The target was the DUF2383 domain-containing protein from Planctomycetota.

Target sequence: MTDRREVIEILNDLLSLERGSLISHLLASTVFVSRATAREDLAVRRMVREIDEHQRWLVDAIVGLRGGVAPGRPDPRAAELHYQELRHVLPRVIRNEQRIVEEYEQALPRLGAWPEAAAASSRILARHREHVRELTSFMTSGAPPAAGSVSAAK

Starting minibinder: MLSPEDQEIAEDFLRLVGMAGYRALLRAHARMARDPSLPPELRRAYRERRREVKRIFREYFRERRQ

Computed backbone of the complex, before any changes:
């Protein structure tokens, strides 16, 4: 059975993952912004707002358990992403979201005795699964056919 | 007329952030389009994106009034 202190640590680890989400970096990526449709841009911006909402839910859960909210830390992967992979940012964002899904999946069974935290974490997990699905669909919709560009023909 | 995908995205976006969020998004795109610290290609992309987003939502609102 997970005690209150351990639950607070789990929630702070999840909060750290949310703060480290790479989705917002798509909005700074020249490759993504130049090639994304307005639909994809709106979807990414919605995902960014959902990440902010996840952080608020986690903070509320930690405070409700009378825990301390860990301070934010700079994300070294964000700095690395900005420097190295402007051309291929989307695959790295997807892998980061998949990691977040895995971490919520591992944490959720340990939250069973804490219904509010478990419910919030379950809802957030569902959203991250949808993020992975949507972002992955951008990979296939953005890939041109092997034969010349169709958009150039029209 | 919006595709089903575009209609769903617009509706989900408004459900999350409302009309105030939509207006804030347009202002943010305009701000990015004028930001001299950004490369010119990125500024142009934000200008074009703002126009496309406006077109999507204008169509979305028109269809819902009918």
């Amino acid at each position: 059975m997970t005690d209150r202190r351990e639950v607070i640590e789990i929630l702070n680890d999840l909060l750290s993952l949310e703060r480290g989400s790479l989705i917002s970096h798509l909005l700074a990526s020249t490759v993504f912004v130049s090639r994304a449709t307005a639909r994809e841009d709106l979807a990414v911006r919605r995902m960014v707002r959902e990440i902010d909402e996840h952080q608020r839910w986690l903070v509320d859960a930690i405070v409700g358990l009378r825990g301390g909210v860990a301070p934010g830390r700079p994300d070294p992967r964000a700095a690395e992403l900005h420097y190295q992979e402007l051309r291929h940012v989307l695959p790295r964002v997807i892998r980061n979201e998949q990691r977040i899904v895995e971490e919520y999946e591992q944490a959720l069974p340990r939250l069973g005795a804490w219904p509010e935290a478990a419910a919030a974490s379950s809802r957030i997990l569902a959203r991250h699964r949808e993020h992975v699905r949507e972002l992955t669909s951008f990979m296939t919709s953005g890939a041109p056919p092997a034969a010349g560009s169709v958009s150039a023909a029209k | 007329m919006l595709s089903p995908e575009d209609q769903e995205i617009a509706e989900d976006f408004l459900r999350l952030v409302g009309m105030a969020g939509y207006r804030a998004l347009l202002r943010a795109h305009a701000r990015m389009a004028r930001d001299p610290s950004l490369p010119p290609e990125l500024r142009r992309a934000y200008r074009e994106r703002r126009r496309e987003v406006k077109r999507i939502f204008r169509e979305y609102f028109r269809e819902r009034r009918q």

All the structures and binding outcomes described here were predicted by computation, and none was measured.

## Mutant 1: E5M+R49K

E5M+R49K ranked about level with the starting design, which remained the running best. In binder helix 1, Met5 lay against target Arg39, which the glutamate had only grazed. In helix 3, Lys49 preserved the arginine's hydrogen bonds to the backbone of target Val33 and Ala36 and its contact with Asp41, but lost Ala38. Binder Ala45 also picked up target Ser34. These changes were either minor or offset one another.

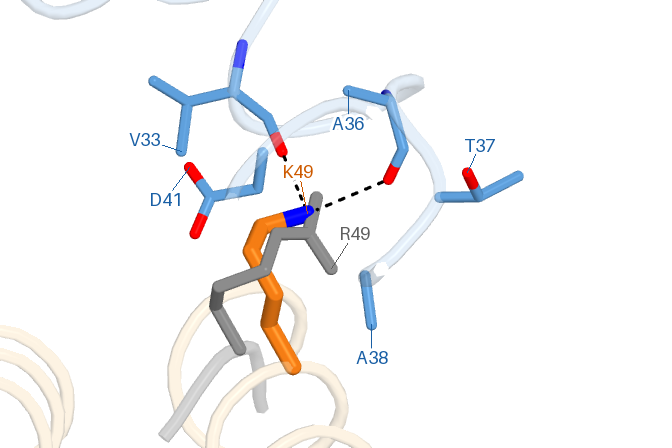
R49K, with the old side chain in gray, the new one in orange, and target Val33, Ala36, Thr37, Ala38 and Asp41 in blue. The close-ups each come from a single predicted structure, whose polar contacts are dashed; only those that persist from model to model count as bonds in the text.

## Mutant 2: F13N

F13N was predicted to weaken binding and was dropped. Phe13, in binder helix 1, had rested against target Leu42, Arg45 and Arg46, where a leucine and the aliphatic stems of the arginines offered a reasonable bed for a ring. A small, polar asparagine would presumably cover that surface poorly, although the mutant could not be placed reliably enough to tell.

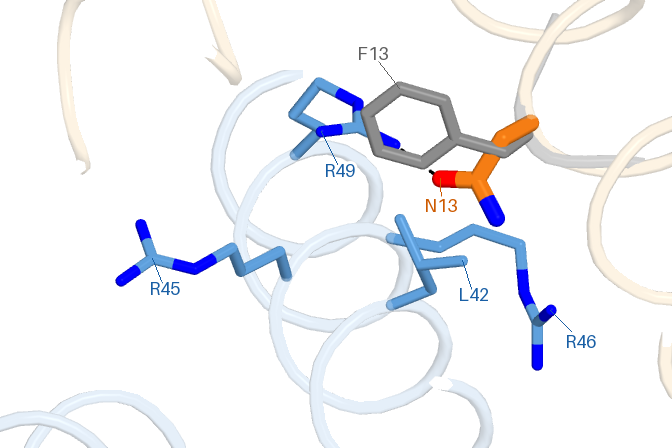
F13N beside target Leu42, Arg45, Arg46 and Arg49.

## Mutant 3: H29Y

H29Y ranked better and became the running best. His29, in binder helix 2, had hydrogen-bonded to target Asp41 and leaned on target Arg45. Tyr29 both hydrogen-bonded to and lay against each of them. Its longer reach, with a hydroxyl able to donate and accept hydrogen bonds, probably suited this pair of opposite charges a helical turn apart.

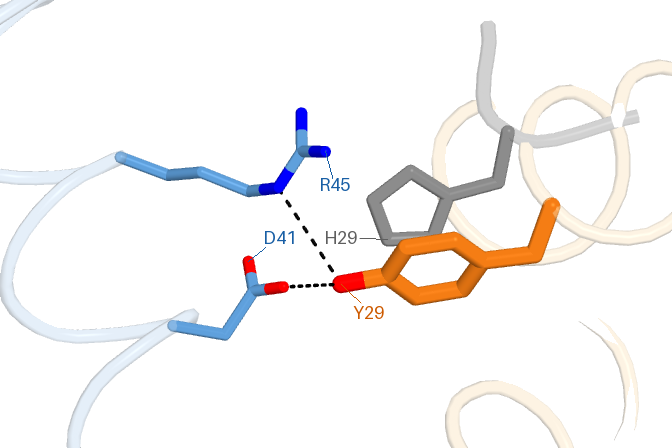
H29Y beside target Asp41 and Arg45.

## Mutant 4: L25A

With L25A, predicted binding was much weaker than for the running best, so the leucine stayed. Leu25 sat a turn from Tyr29 in binder helix 2 and pressed against target Arg45, which alanine could scarcely reach. The likely cost was lost nonpolar cover for the arginine's stem, perhaps along with some support for the binder's own fold.

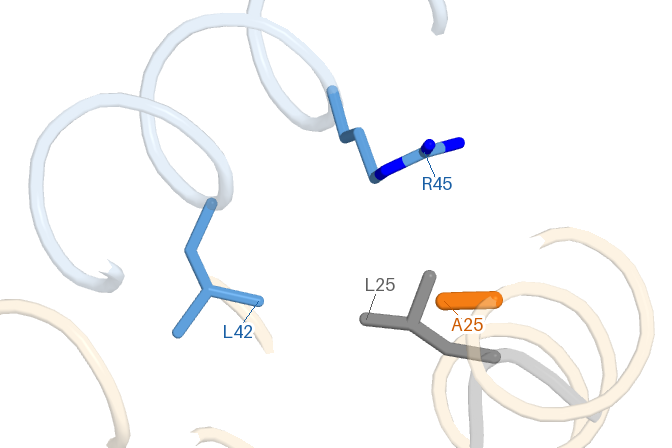
L25A with target Leu42 and Arg45.

## Mutant 5: L16K

L16K ranked worse and was not kept. Leu16, in binder helix 1, had contacted target Arg46 and Arg49. Lysine retained both and added salt bridges to target Glu50 and Glu53, while binder Ile9 lost touch with target Ala43. The new pairings looked attractive, but exposed salt bridges often contribute little, and they may not have repaid putting a positive charge beside the arginines.

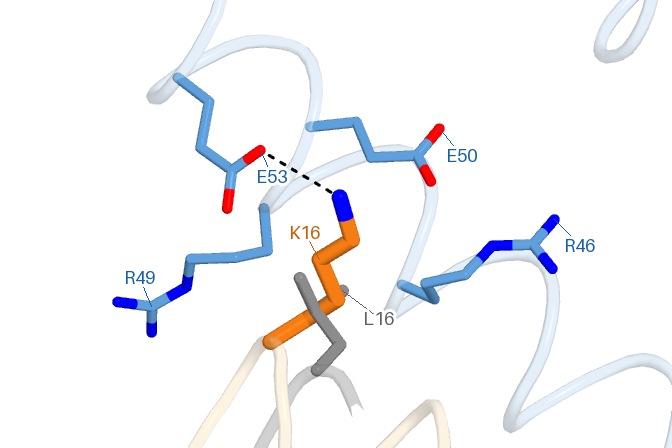
L16K among target Arg46, Arg49, Glu50 and Glu53.

## Mutant 6: F13M

F13M was predicted to weaken binding greatly and was discarded. In the running best, binder Phe13 lay against target Leu42, whereas the methionine mutant had no trustworthy binding arrangement. Since methionine is also nonpolar, hydrophobicity alone seemed insufficient here, and the ring's flat, rigid shape probably mattered.

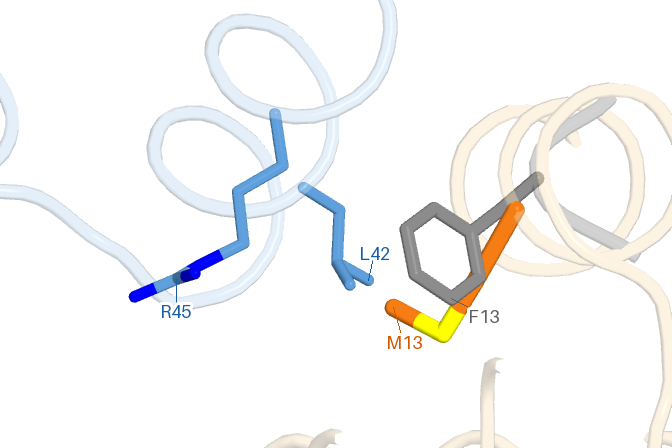
F13M laid onto the earlier design's pose, with target Leu42 and Arg45.

## Mutant 7: F57P

The F57P mutant ranked far worse, leaving the running best unchanged. Phe57 had reached target Leu42 from binder helix 3, and with proline the binder's placement became uncertain. Proline removes both the aromatic ring and a backbone hydrogen-bond donor, so lost contact, a distorted helix or both could have been responsible.

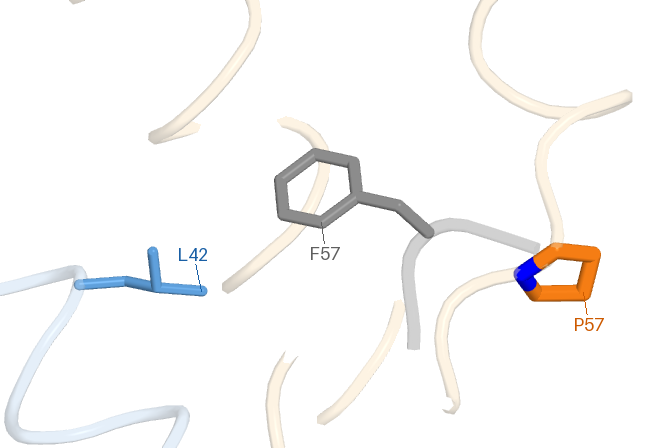
F57P superimposed on the earlier design's pose, next to target Leu42.

## Mutant 8: I9T

I9T left predicted binding essentially unchanged and was not adopted. Ile9, in binder helix 1, had touched target Arg39, Leu42 and Ala43. Threonine kept Arg39 and Leu42, and binder Arg49 came to rest against target Ala36. Position 9 apparently tolerated a smaller, more polar side chain.

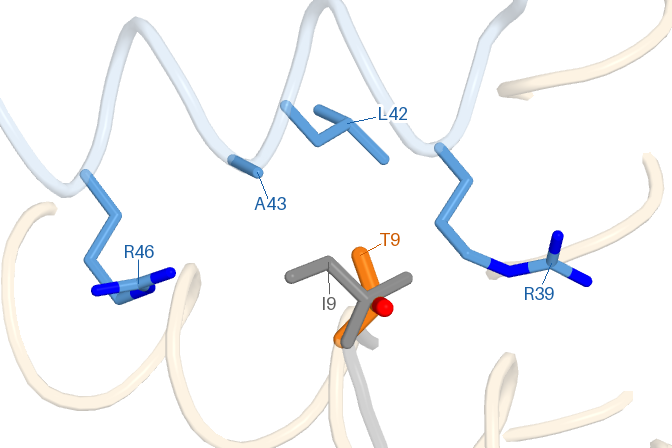
I9T with target Arg39, Leu42, Ala43 and Arg46.

## Mutant 9: I9A+L42I

Together, I9A+L42I were predicted to strengthen binding, and both joined H29Y in the running best. In binder helix 1, Ala9 gave up target Leu42 and Ala43 and only brushed Arg39. In helix 3, binder Ile42 kept the leucine's contact with target Thr30 but lost Val33. These losses did not explain the improvement, and neither mutation was tested alone.

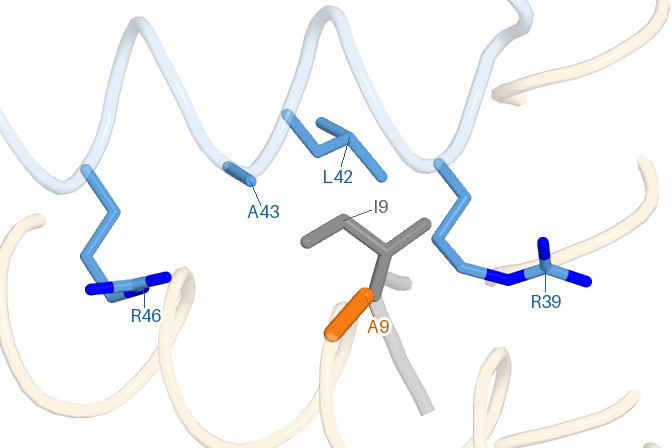
I9A with target Arg39, Leu42, Ala43 and Arg46.

## Mutant 10: D6A+E48D

D6A+E48D ranked worse than the new running best and was set aside. Alanine removed the salt bridge from Asp6, in binder helix 1, to target Arg39. Position 48 in helix 3 made no consistent target contact with either side chain, while binder Glu52 gained one with target Ala38. The missing salt bridge was a plausible cause, though the pairing left E48D's share unknown.

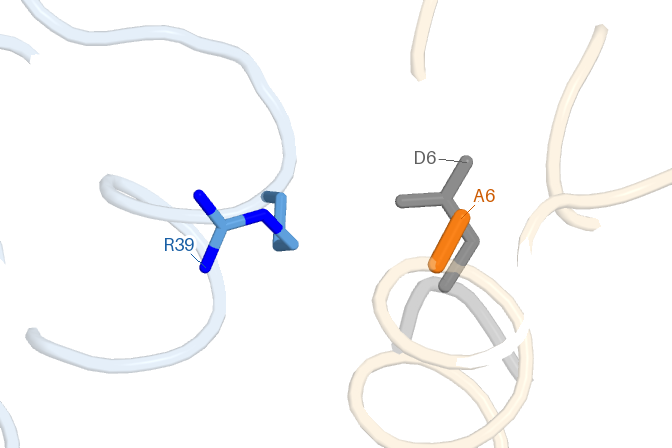
D6A opposite target Arg39.

## Mutant 11: R34A

R34A made no appreciable difference to the ranking, and the arginine was retained. Neither side chain at this position in binder helix 2 engaged the target consistently, which fitted the neutral result. Binder Glu52 again met target Ala38, without evident benefit.

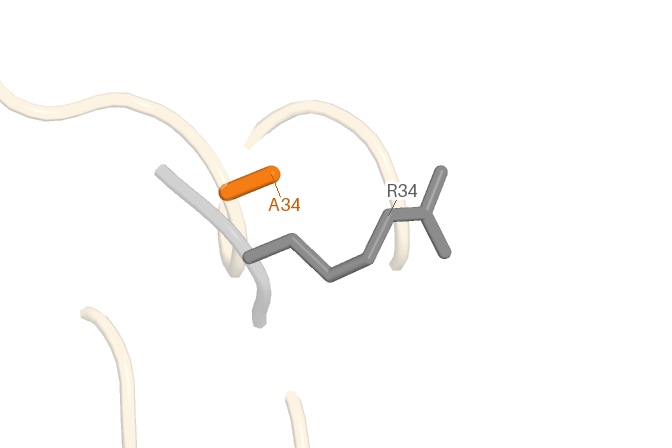
R34A, with no target residue near enough to be drawn.

## Mutant 12: E8L

For E8L, the prediction was much weaker binding, and the mutant was dropped. Glu8, in binder helix 1, had no persistent contact with the target, yet the leucine mutant could not be positioned with confidence. The contacts offered no explanation. An indirect effect of swapping a charge for a greasy side chain was possible, but speculative.

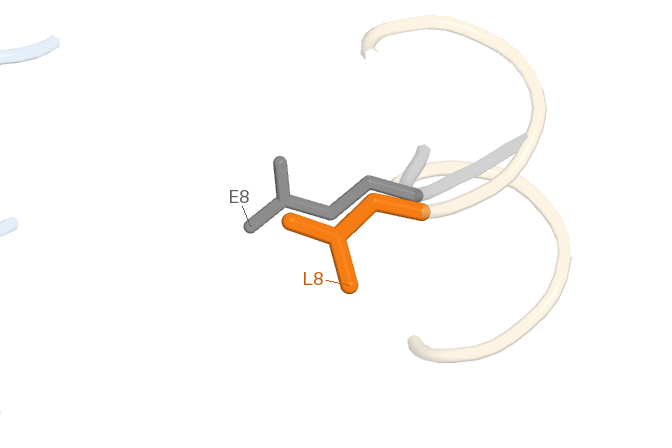
E8L laid onto the earlier design's pose, with no target residue close enough to show.

## Mutant 13: R49F

R49F was predicted to strengthen binding and entered the running best. Binder Arg49, in helix 3, had hydrogen-bonded to the backbone of target Val33 and Ala36, touched Ala38 and formed a salt bridge with Asp41. Phenylalanine gave up the polar bonds and spread across target Val33, Ala36, Thr37, Ala38 and Asp41. Binder Tyr29, Ile42 and Ala45 also gained packing against target Asp41, Ser34 and Val33, respectively. The small side chains in and around this target loop seemed to make a shelf that suited a ring better than a flexible, charged chain.

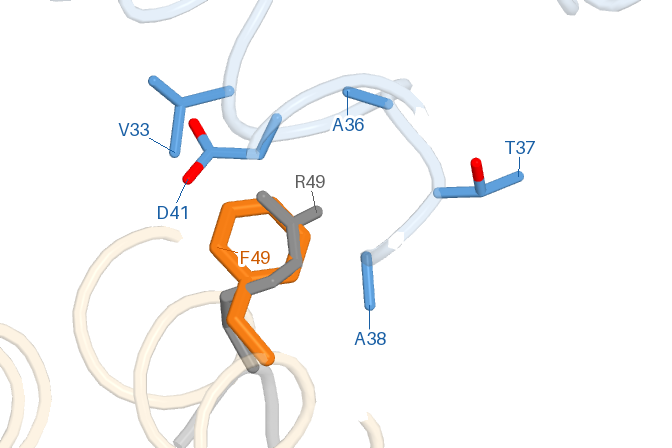
R49F against target Val33, Ala36, Thr37, Ala38 and Asp41.

## Mutant 14: A45S+F49N

A45S+F49N ranked far worse, and neither mutation was kept. In binder helix 3, Ser45 still met target Val33, as alanine had. Asn49, however, lost Val33 and merely skimmed target Ala36, Thr37, Ala38 and Asp41. That agreed with the loop favoring broad nonpolar cover, although serine, a poorer helix former than alanine, may have added to the loss.

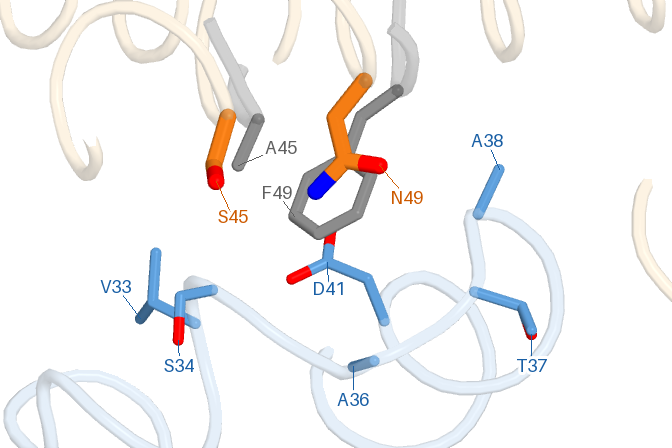
A45S+F49N with target Val33, Ser34, Ala36, Thr37, Ala38 and Asp41.

## Mutant 15: D6K

D6K was predicted to weaken binding sharply, so the aspartate stayed. Binder Asp6 had paired with target Arg39, and the lysine mutant yielded no dependable model of the complex. Reversing the charge would be expected to turn attraction into repulsion. Alongside the milder loss with D6A+E48D, this suggested that the acid in helix 1 was useful.

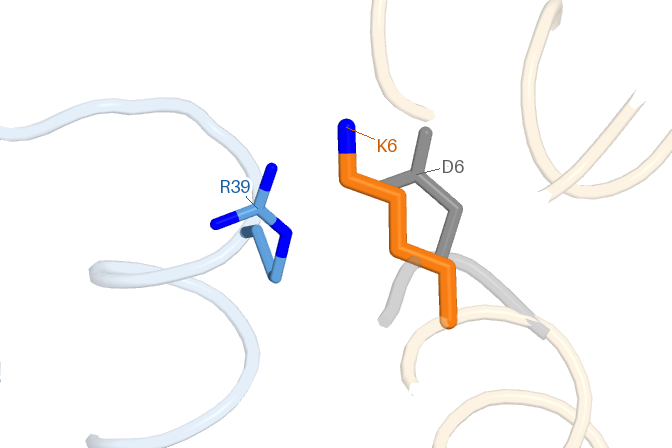
D6K superimposed on the earlier design's pose, opposite target Arg39.

## Mutant 16: E5K

With E5K, the design ranked about the same, and the running best stood. Binder Glu5 had lain alongside target Arg39, and lysine made only glancing contact. Unlike its helix 1 neighbor Asp6, Glu5 had formed no salt bridge there, which may explain why it tolerated a charge reversal.

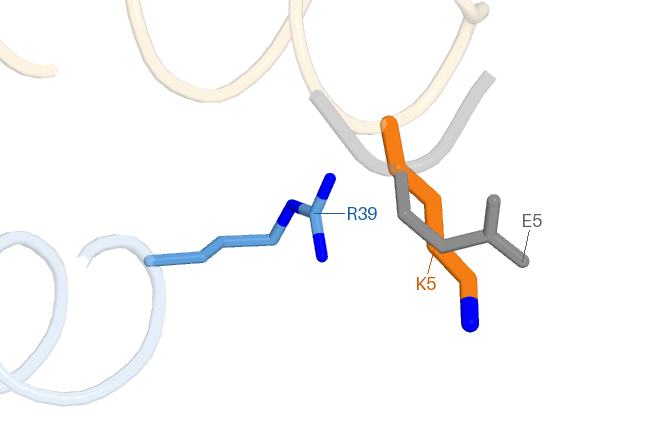
E5K near target Arg39.

## Mutant 17: F13I+Y46F

F13I+Y46F ranked far worse and was discarded. Binder Phe13 in helix 1 had contacted target Leu42 and Arg46, and binder Tyr46 in helix 3 had contacted target Val33. The mutant was modelled in a different pose, with Ile13 against target Ala79 and Phe46 against target Ser24, His25 and Ala28. Losing the ring at position 13 fitted the earlier results, but the effect of removing the tyrosine hydroxyl could not be separated from it.

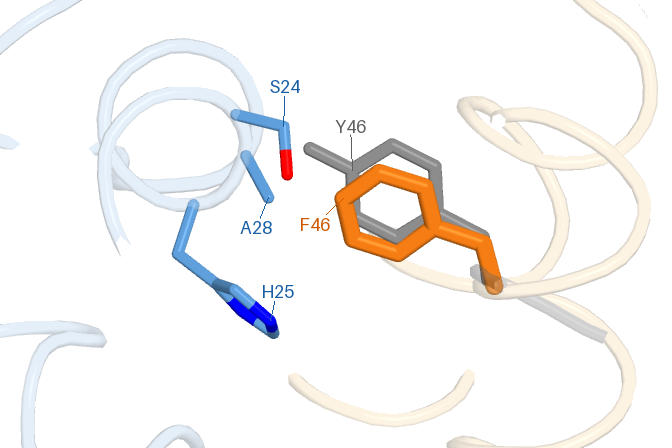
Y46F, with the old binder laid onto the new pose, beside target Ser24, His25 and Ala28.

## Mutant 18: F13R

Predicted binding was much weaker with F13R, which was not carried forward. Instead of resting on target Leu42 and Arg46 as the phenylalanine had, binder Arg13 sat close to the like charge of target Arg49. Binder Phe57 also lost target Leu42. Binder Asp12 gained a salt bridge with target Arg46, but this apparently could not offset the repulsion and the lost cover over the leucine.

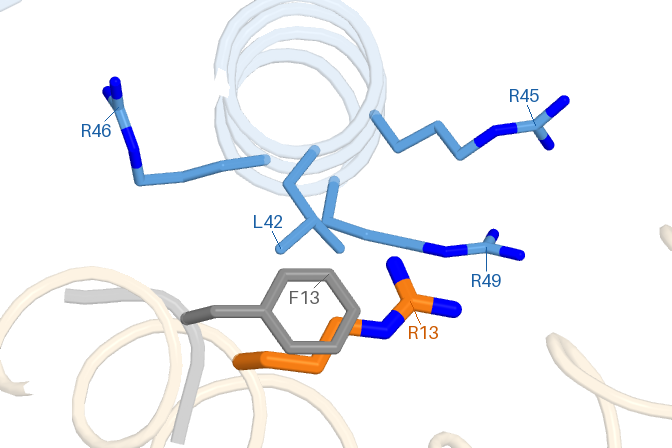
F13R among target Leu42, Arg45, Arg46 and Arg49.

## The final design and what the target favors

The best design overall was mutant 13, which carried I9A+H29Y+L42I+R49F. It ranked far better than the starting design, and its interface was predicted with confidence.

Final sequence: MLSPEDQEAAEDFLRLVGMAGYRALLRAYARMARDPSLPPEIRRAYREFRREVKRIFREYFRERRQ

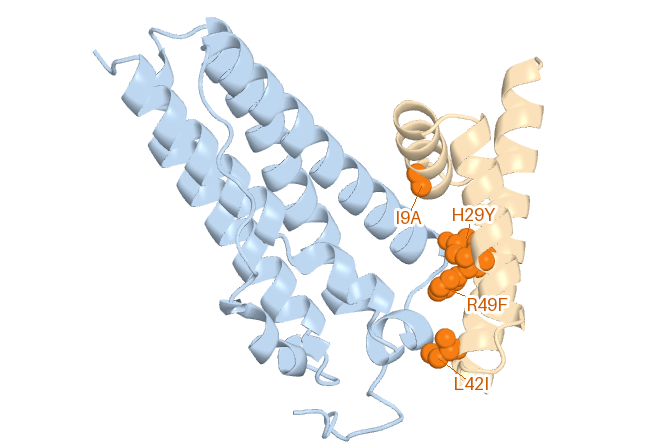
The whole final complex, with the target in pale blue, the binder in pale orange and the side chains that differ from the start as orange spheres.

The predictions favored large nonpolar side chains along a highly charged target helix. Binder Phe13 and Phe57 covered target Leu42, and every mutant that replaced Phe13 ranked worse. Binder Leu25 lay against target Arg45, and binder Leu16 against target Arg46, Arg49 and Glu50. Over the neighboring target loop at Ala36 and Thr37, phenylalanine was preferred at binder position 49, even at the price of hydrogen bonds and a salt bridge.

The favored polar contacts were specific: an acid at binder position 6 facing target Arg39, and a tyrosine at 29 that hydrogen-bonded to target Asp41 while lying against Arg45. Binder positions 5, 9 and 34 tolerated the substitutions tried, and Ala9 and Ile42 were supported only as a pair.

The predictions argued against positive charges at binder positions 6, 13 and 16, all near target arginines. They also disfavored shrinking Leu25 or, probably, Phe49, putting proline at position 57, and replacing Glu8 with leucine, even though that glutamate made no lasting contact with the target.